# Nanobody mutants against a MerR HTH family regulatory protein

The target is a MerR HTH family regulatory protein from Sulfidibacter corallicola.

Target sequence: MTVQKPSELIFQELSSFAKKHNLNLSVKELSTWAERMFTRLNGQLVTHKEAAAMLGVSPEMMHHYRKDALIEGIPKNPHAARPHWLYQLCDVLQLKSYRASLRAKRQTSGQA

Starting nanobody, numbered sequentially along the chain: EVQLVESGGGLVQAGGSLRLSCVASGIFANLDIMAWYRQPPGNERDWVATIILEDPFYADSVKGRFTVSRDNAKNTLYLQMNSLEPEDTATYYCWDLIFDIWGQGTLVTVSS

Backbone model:
């Protein structure tokens, strides 16, 4: 599996949005914004509920992703027995992209 | 918890003005990529305006009449709507591209 940079993932989201709404933006402009966005968002944390919402999944599924090491959880209080989990925003974006690639493969599964 | 809450809708006569607000709670310190959409009665949701970092973009139907802006200190996105027309009647929603979340909407009714 090819690992995409978080800025490339943001670029893809911006590009899709710009194309959908005919914003007439160059690749260079979109790339510049994607890098600036990544710089601002890098290190930003999201809650368990926020991560689930971004991925379009239940909070229970987020526990499965963490337990399966598909995403690293950060305990909000590392001393709590049952901590509230935080996630790197960029990790959630990478997981979102990974899930999208799996859906694309399922749509083409009739080839195999 | 992340929420987007729109306000400022109401009944206004054609030619009038309204300012909509979208207040973000939670981790939305910057409102980096936010958009306004509107859903006219019985119709699909249409894109209205977007702000990408510092740069605004508008649908052709609202250019020159609407202005999108933000106040990061208040975690608020604004839509200033001038020279309103009956065709602007809709429920207006704000949307965050990165988190892919929507507000509940605020109704704008423009009478002739």
């Amino acid at each position: 599996m090819t690992v995409q940079k978080p800025s490339e993932l943001i670029f893809q989201e911006l590009s899709s949005f710009a194309k959908k709404h005919n914003l007439n933006l160059s690749v260079k402009e979109l790339s510049t914004w994607a890098e600036r966005m990544f710089t601002r968002l890098n290190g930003q944390l999201v809650t368990h509920k926020e991560a689930a919402a971004m991925l379009g999944v239940s909070p229970e599924m987020m526990h499965h992703y963490r337990k399966d090491a598909l995403i690293e959880g950060i305990p909000k209080n590392p001393h709590a027995a049952r901590p509230h989990w935080l996630y790197q925003l960029c990790d959630v974006l990478q997981l979102k992209s990974y899930r999208a690639s799996l859906r694309a493969k399922r749509q083409t599964s009739g080839q195999a | 918890e992340v929420q987007l809450v729109e306000s400022g809708g109401g009944l206004v006569q054609a030619g009038g003005s309204l300012r909509l607000s979208c207040v973000a709670s939670g981790i939305f310190a910057n409102l980096d990529i936010m958009a306004w959409y509107r859903q006219p009665p019985g119709n699909e949701r249409d894109w209205v305006a977007t702000i990408i970092l510092e740069d605004p973009f508008y649908a052709d139907s609202v250019k020159g009449r609407f202005t999108v802006s933000r106040d990061n200190a208040k975690n608020t996105l604004y839509l200033q709507m001038n020279s309103l027309e009956p065709e602007d009647t809709a429920t207006y929603y704000c949307w965050d591209l990165i988190f892919d979340i929507w507000g509940q909407g605020t109704l704008v009714t423009v009478s002739s």

All structures and outcomes here are computer predictions, and none has been tested by experiment.

## I52L and I98N

The starting design is the first reference. Its Ile52, in CDR2, packs against the target's Leu14 and Trp33, and its Ile98, in CDR3, against Met37 and Leu41.

The double mutant scores far below the reference and has no reliable docked structure. A polar amide may be poorly suited to the greasy surface around position 98, but the two swaps cannot be judged separately.

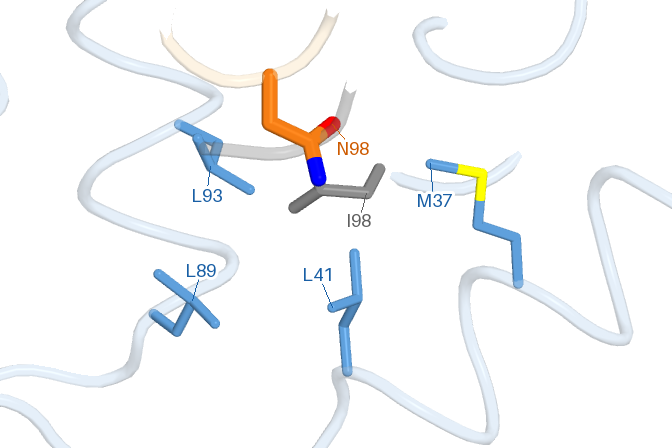
I98N near the target's Met37, Leu41, Leu89 and Leu93, with the old side chain gray, the new one orange and target residues blue. Each close-up shows one of several predicted models, with close polar atoms joined by dashes; the description keeps to bonds found in a majority of the models.

## D32Y

Asp32 in CDR1 lies against the target's Met37 and forms a salt bridge with Arg40.

The swap is predicted to be harmless, and the reference stays. Tyrosine touches both residues without the charge pairing, and the salt bridges from binder Glu54 to target Arg36 and binder Asp100 to target Lys96 also disappear. Packing by the ring may offset these losses.

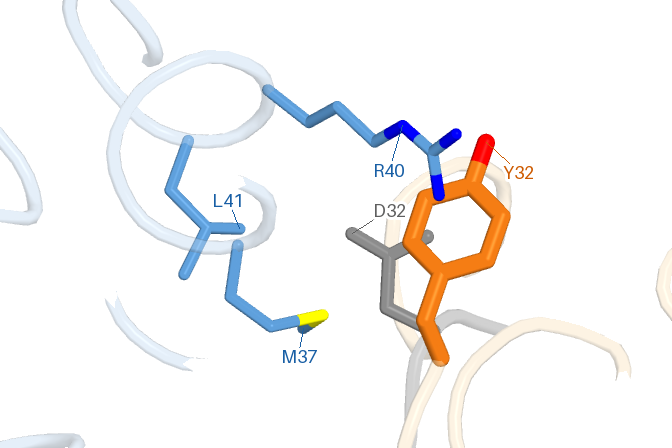
D32Y beside the target's Met37, Arg40 and Leu41.

## D55S

Asp55 in CDR2 rests on the target's Trp33 and hydrogen-bonds to it.

This mutant scores above the reference and replaces it. Serine keeps the contact without the hydrogen bond, while binder Ile98 loses touch with target Met37. A small neutral residue may sit more easily beside the indole, though the contacts offer no clear explanation.

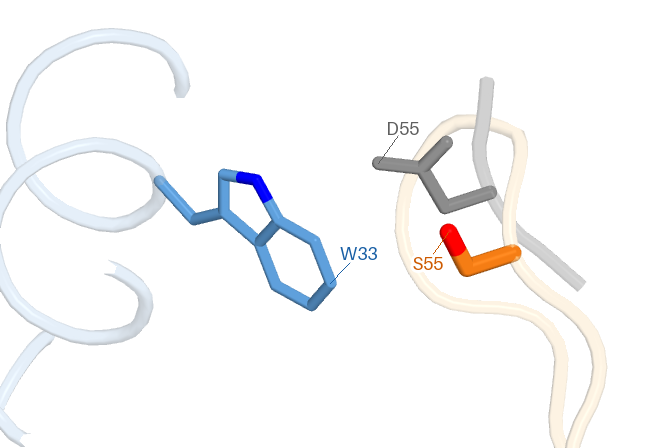
D55S next to the target's Trp33.

## I98L

In the new reference, Ile98 contacts the target's Ile10 and Leu93.

Leucine scores level with isoleucine and is not adopted. It touches only Ile10, but has the same size and hydrophobic character, which probably suffices here.

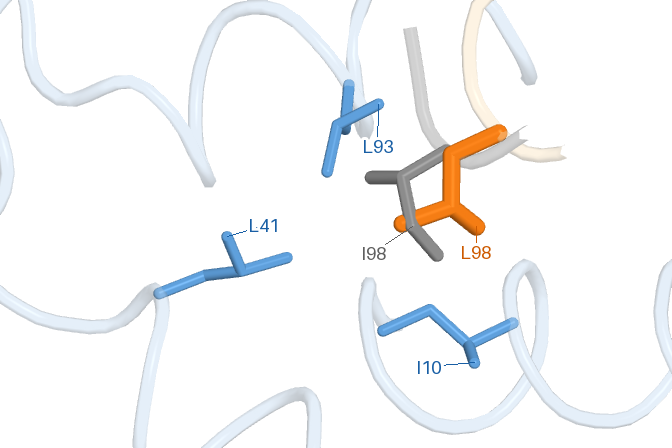
I98L among the target's Ile10, Leu41 and Leu93.

## D100L

Asp100 in CDR3 lies against the target's Lys96 and forms a salt bridge with it.

The swap is predicted to be harmful. Leucine touches Lys96 and Met54, and binder Phe99 gains target Val46, yet the extra packing apparently does not compensate for losing the acid beside the lysine.

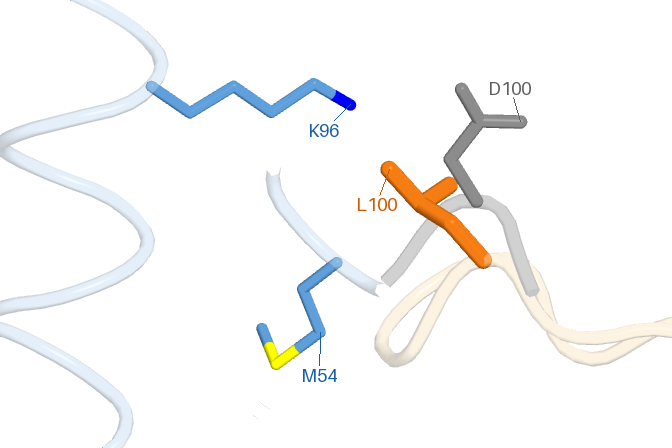
D100L with the target's Met54 and Lys96.

## F28R and L53Y

Phe28 in CDR1 contacts the target's Gln44, Val46 and Leu89. Leu53 in CDR2 lies against Trp33, Arg36 and Met37.

Together the swaps make no appreciable difference, so neither is kept. Arg28 touches Val46 and hydrogen-bonds to the backbone of target Leu45, while Tyr53 retains Trp33 and Arg36 and bonds to the backbone of Met37. Binder Leu97 gains target Leu14, and Ile98 regains Met37. These new interactions may simply balance the lost packing.

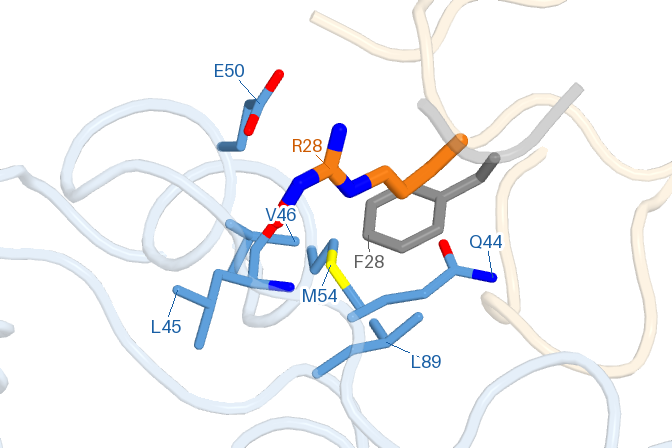
F28R near the target's Gln44, Leu45, Val46 and Leu89.

## I98D

This swap puts an acid in place of the CDR3 isoleucine that touches the target's Ile10 and Leu93.

The mutant falls far below the reference, with no trustworthy binding mode. Burying a carboxylate among aliphatic side chains is probably costly. This suggests that I98N could have been enough to spoil the first mutant, although I52L remains untested alone.

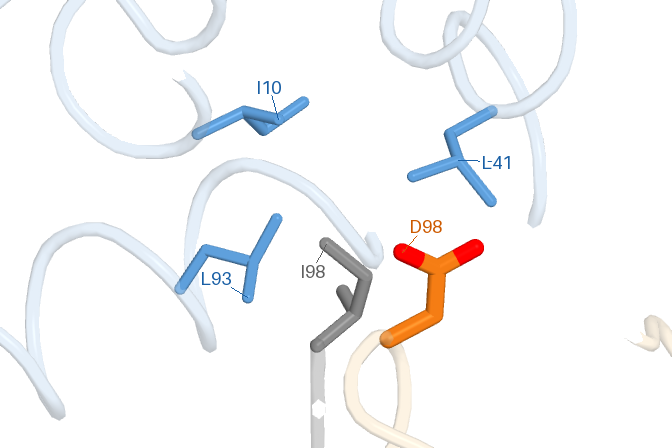
I98D laid onto the earlier design's pose, with the target's Ile10, Leu41 and Leu93.

## F28W and W95Y

Phe28 sits against the target's Gln44, Val46 and Leu89, while Trp95 in CDR3 packs against Phe17.

The pair is predicted to be harmful. Trp28 only grazes Gln44 and Tyr95 has no consistent partner, although binder Ile98 recovers target Met37. Either loss of aromatic packing could be responsible.

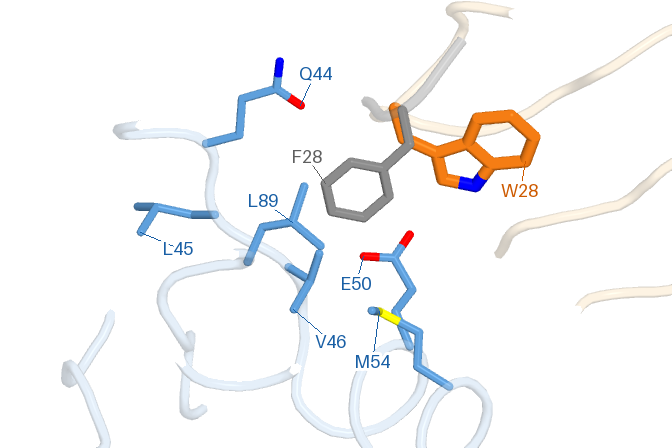
F28W near the target's Gln44, Val46 and Leu89.

## L53V

Leu53 in CDR2 spans the target's Trp33, Arg36 and Met37.

Shortening it is predicted to be harmless, and the reference is unchanged. Valine reaches only Trp33. Binder Glu54 also loses its salt bridge to Arg36, and binder Phe57 its contact with Trp33, so these interactions seem to have some slack.

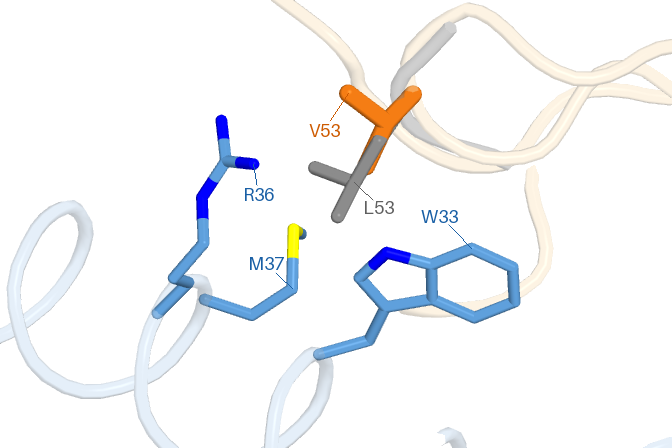
L53V beside the target's Trp33, Arg36 and Met37.

## F28I

An aliphatic side chain replaces the CDR1 ring that touches the target's Gln44, Val46 and Leu89.

The mutant scores on a par with the reference and is set aside. Ile28 makes no lasting contact, so the ring's packing appears dispensable. That casts suspicion on W95Y in the earlier pair, though a bulky Trp28 could carry its own cost.

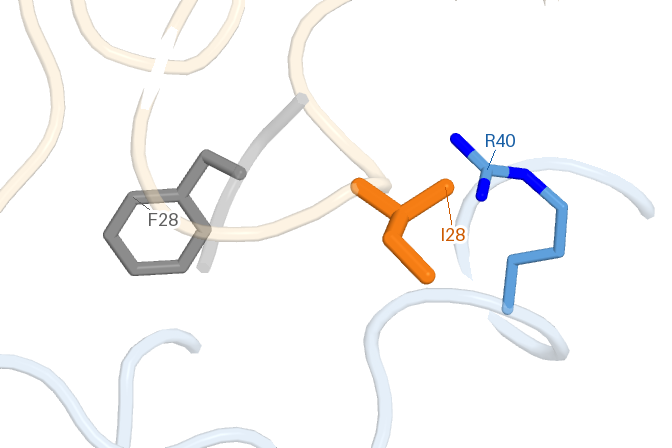
F28I with the old binder laid onto the new pose, showing the target's Arg40.

## F99W

Phe99 in CDR3 packs against the target's Met54, Leu89 and Leu93.

Tryptophan is predicted to be helpful, and this mutant becomes the reference. The indole keeps those partners and adds Val92 and Lys96. It likely covers this largely hydrophobic helical surface more fully than the smaller ring.

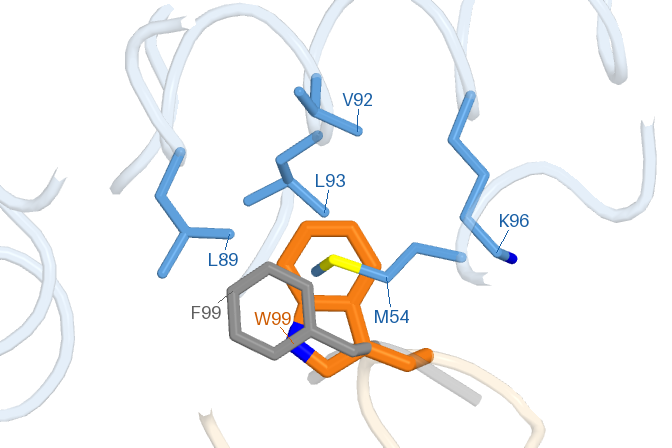
F99W against the target's Met54, Leu89, Val92, Leu93 and Lys96.

## I27V and L53I

Ile27 in CDR1 touches the target's Val46 and Met54, and Leu53 in CDR2 touches Trp33, Arg36 and Met37.

The outcome is neutral, and neither swap is retained. Val27 contacts Glu50 and Met54, while Ile53 keeps Trp33 and Arg36. Binder Phe28 gains Met54, but Val2 leaves target Glu50 and Glu54 loses its bridge to Arg36. These conservative swaps seem to shuffle contacts of similar worth.

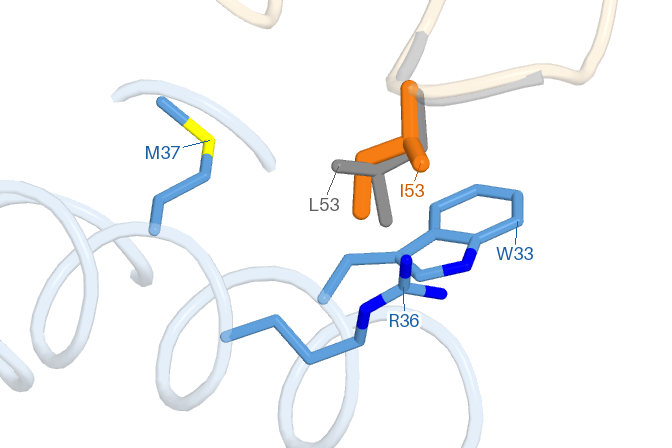
L53I beside the target's Trp33, Arg36 and Met37.

## L97R

Leu97 in CDR3 lies against the target's Glu13 and Phe17.

Arginine is predicted to be very harmful, leaving no dependable model of the complex. Although Glu13 offers an opposite charge, the site probably needs a compact hydrophobe against Phe17 and cannot accommodate a long, charged side chain.

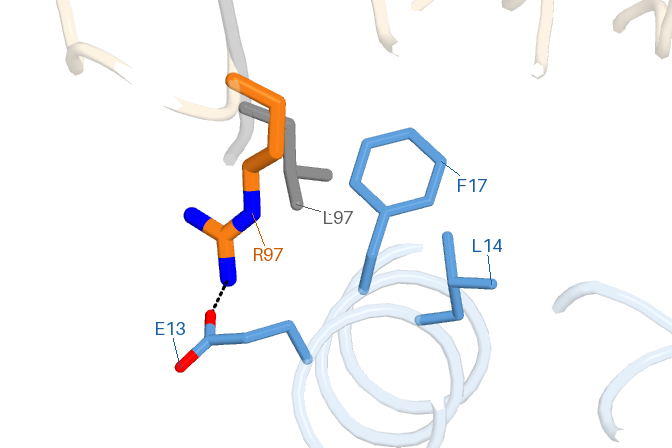
L97R near the target's Glu13, Leu14 and Phe17.

## S55D

Ser55 in CDR2 touches the target's Trp33, and this swap restores the starting aspartate.

The reversion scores about the same as the reference, so serine stays. The hydrogen bond to Trp33 returns, and binder Leu53 loses target Met37. Serine's earlier advantage therefore seems modest or dependent on the surrounding sequence.

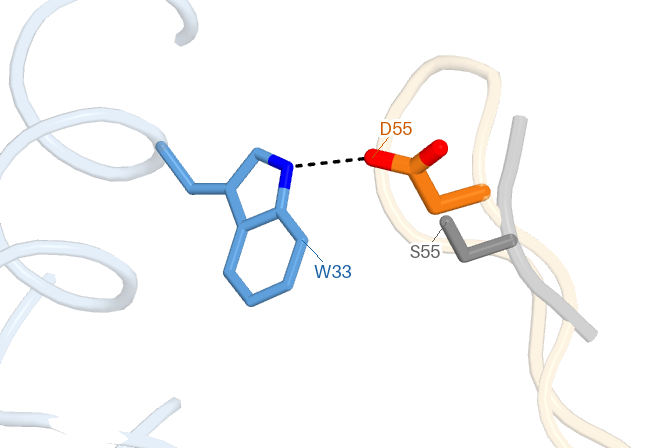
S55D next to the target's Trp33.

## T50Y

Thr50 in CDR2 packs against the target's Phe17.

The mutant scores far below the reference, and no convincing complex emerges. Binder Trp47, Trp95 and Leu97 also gather around Phe17, so there is probably no room for another ring.

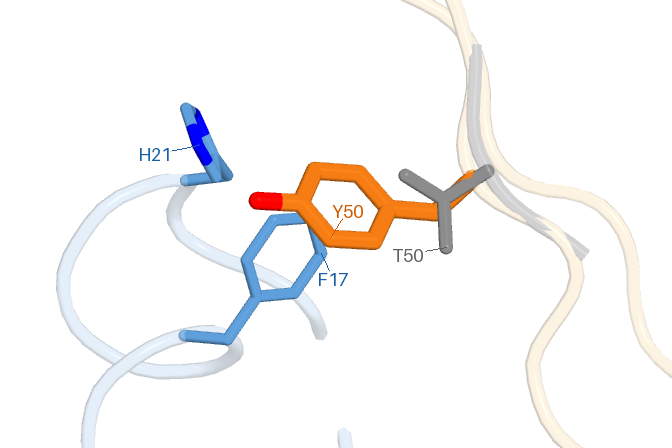
T50Y laid onto the earlier design's pose, with the target's Phe17 and His21.

## D32K

Lysine reverses the charge of Asp32, which touches the target's Met37 and pairs with Arg40.

This swap is predicted to be harmful. Lys32 still contacts both residues but has no salt bridge, and binder Val2 loses target Glu50. Since neutral tyrosine was tolerated, repulsion from Arg40 is a likelier cause than the missing bridge alone.

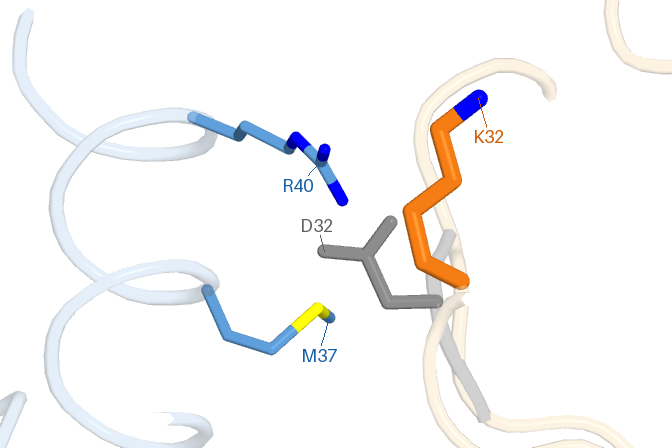
D32K facing the target's Met37 and Arg40.

## G26L and I98L

Gly26 in CDR1 has no regular target partner, and Ile98 in CDR3 now touches only the target's Ile10.

Scoring above the reference, the double mutant takes its place. Leu98 reaches both Ile10 and Leu93, while Leu26 makes no consistent contact. Binder Phe28 gains target Met54 as Ile27 loses it, and binder Asn30 meets Leu41. A shift in CDR1 or a better fit at 98 may contribute. I98L alone was neutral before Trp99 arrived, so neither swap can take sole credit.

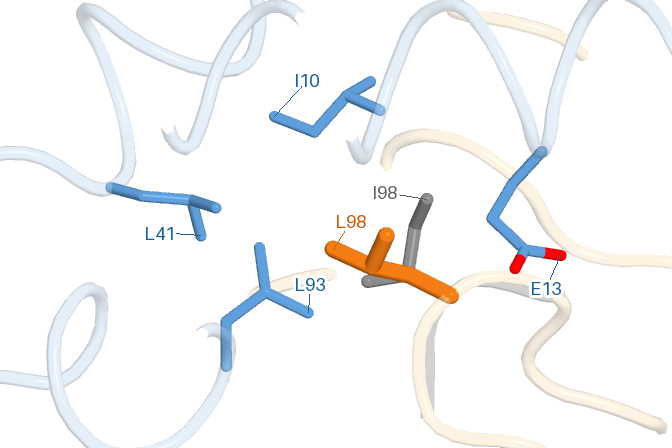
I98L with the target's Ile10, Glu13, Leu41 and Leu93.

## I33A

Ile33 in CDR1 packs against the target's Leu14 and Met37.

Trimming it is predicted to be helpful, and the mutant becomes the reference. Alanine keeps Met37, binder Leu97 takes up the contact with Leu14, and binder Asn30 loses Leu41. The smaller residue may relieve crowding and let CDR3 settle against the helix.

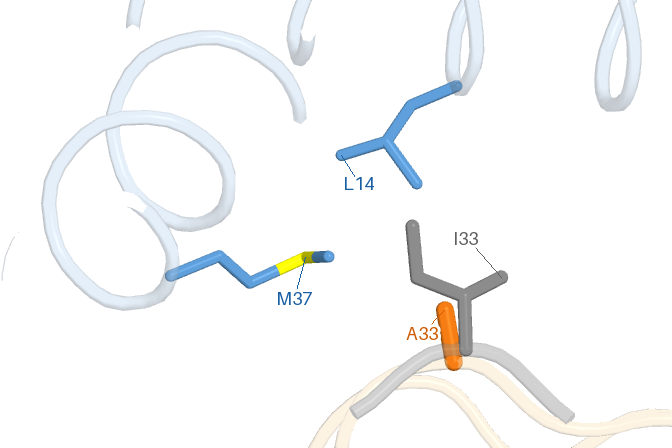
I33A beside the target's Leu14 and Met37.

## L26I

In the current reference, Leu26 in CDR1 touches the target's Glu50.

The swap has no clear effect, and leucine stays. Isoleucine makes the same contact, suggesting that branching matters little here.

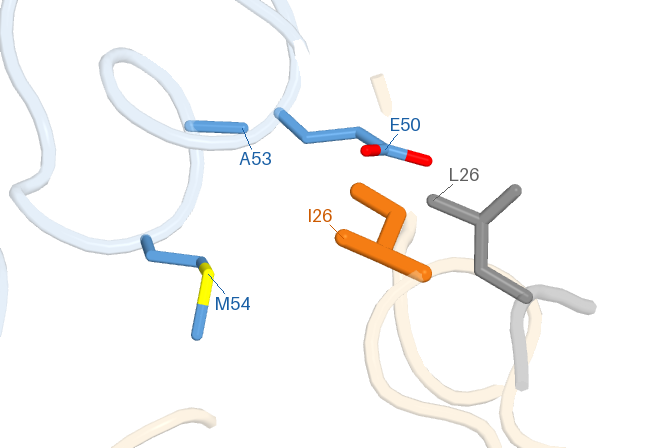
L26I near the target's Glu50, Ala53 and Met54.

## Final design

The best design carries G26L, I33A, D55S, I98L and F99W. It scores far above the starting nanobody, and its interface is predicted with confidence.

Final sequence: EVQLVESGGGLVQAGGSLRLSCVASLIFANLDAMAWYRQPPGNERDWVATIILESPFYADSVKGRFTVSRDNAKNTLYLQMNSLEPEDTATYYCWDLLWDIWGQGTLVTVSS

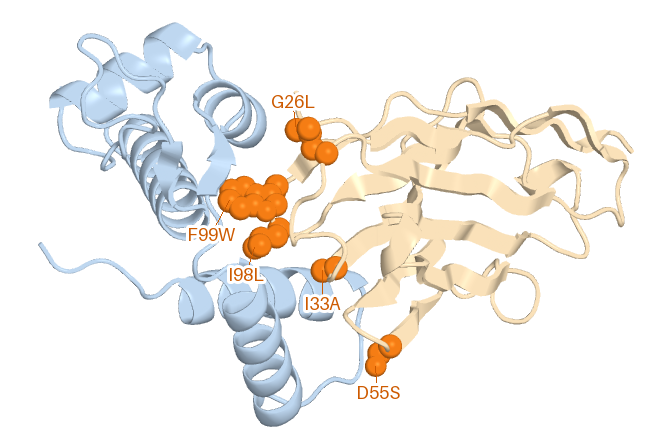
The final complex, with the target pale blue, the binder pale orange and side chains that differ from the start as orange spheres.

## What the target wants from a binder

The predictions favor a closely fitted hydrophobic CDR3. Binder position 97 suits leucine against the target's Glu13, Leu14 and Phe17. Position 98 takes leucine or isoleucine against Ile10 and Leu93, and 99 prefers tryptophan across Met54, Leu89, Val92, Leu93 and Lys96. Arginine at 97 and aspartate at 98 are strongly disfavored, and asparagine at 98 is suspect.

Space around the target's Leu14 and Phe17 appears limited. The predictions favor alanine over isoleucine at binder position 33, and threonine over tyrosine at 50. Trp95 and Ile52 are sensible to keep, though each was changed only within a pair. Binder Trp47 and Phe57 extend the modelled interface to target His21, Leu23 and Leu25, but were never varied.

Near the target's basic residues, charge matters selectively. Binder position 32 accepts aspartate or tyrosine beside Arg40, while lysine is best avoided. Aspartate is favored over leucine at 100, although its bridge to Lys96 is not a feature of the final model. Binder positions 26, 27, 28, 53 and 55 tolerate some variation, and extra hydrogen bonds there do not in themselves improve predicted binding.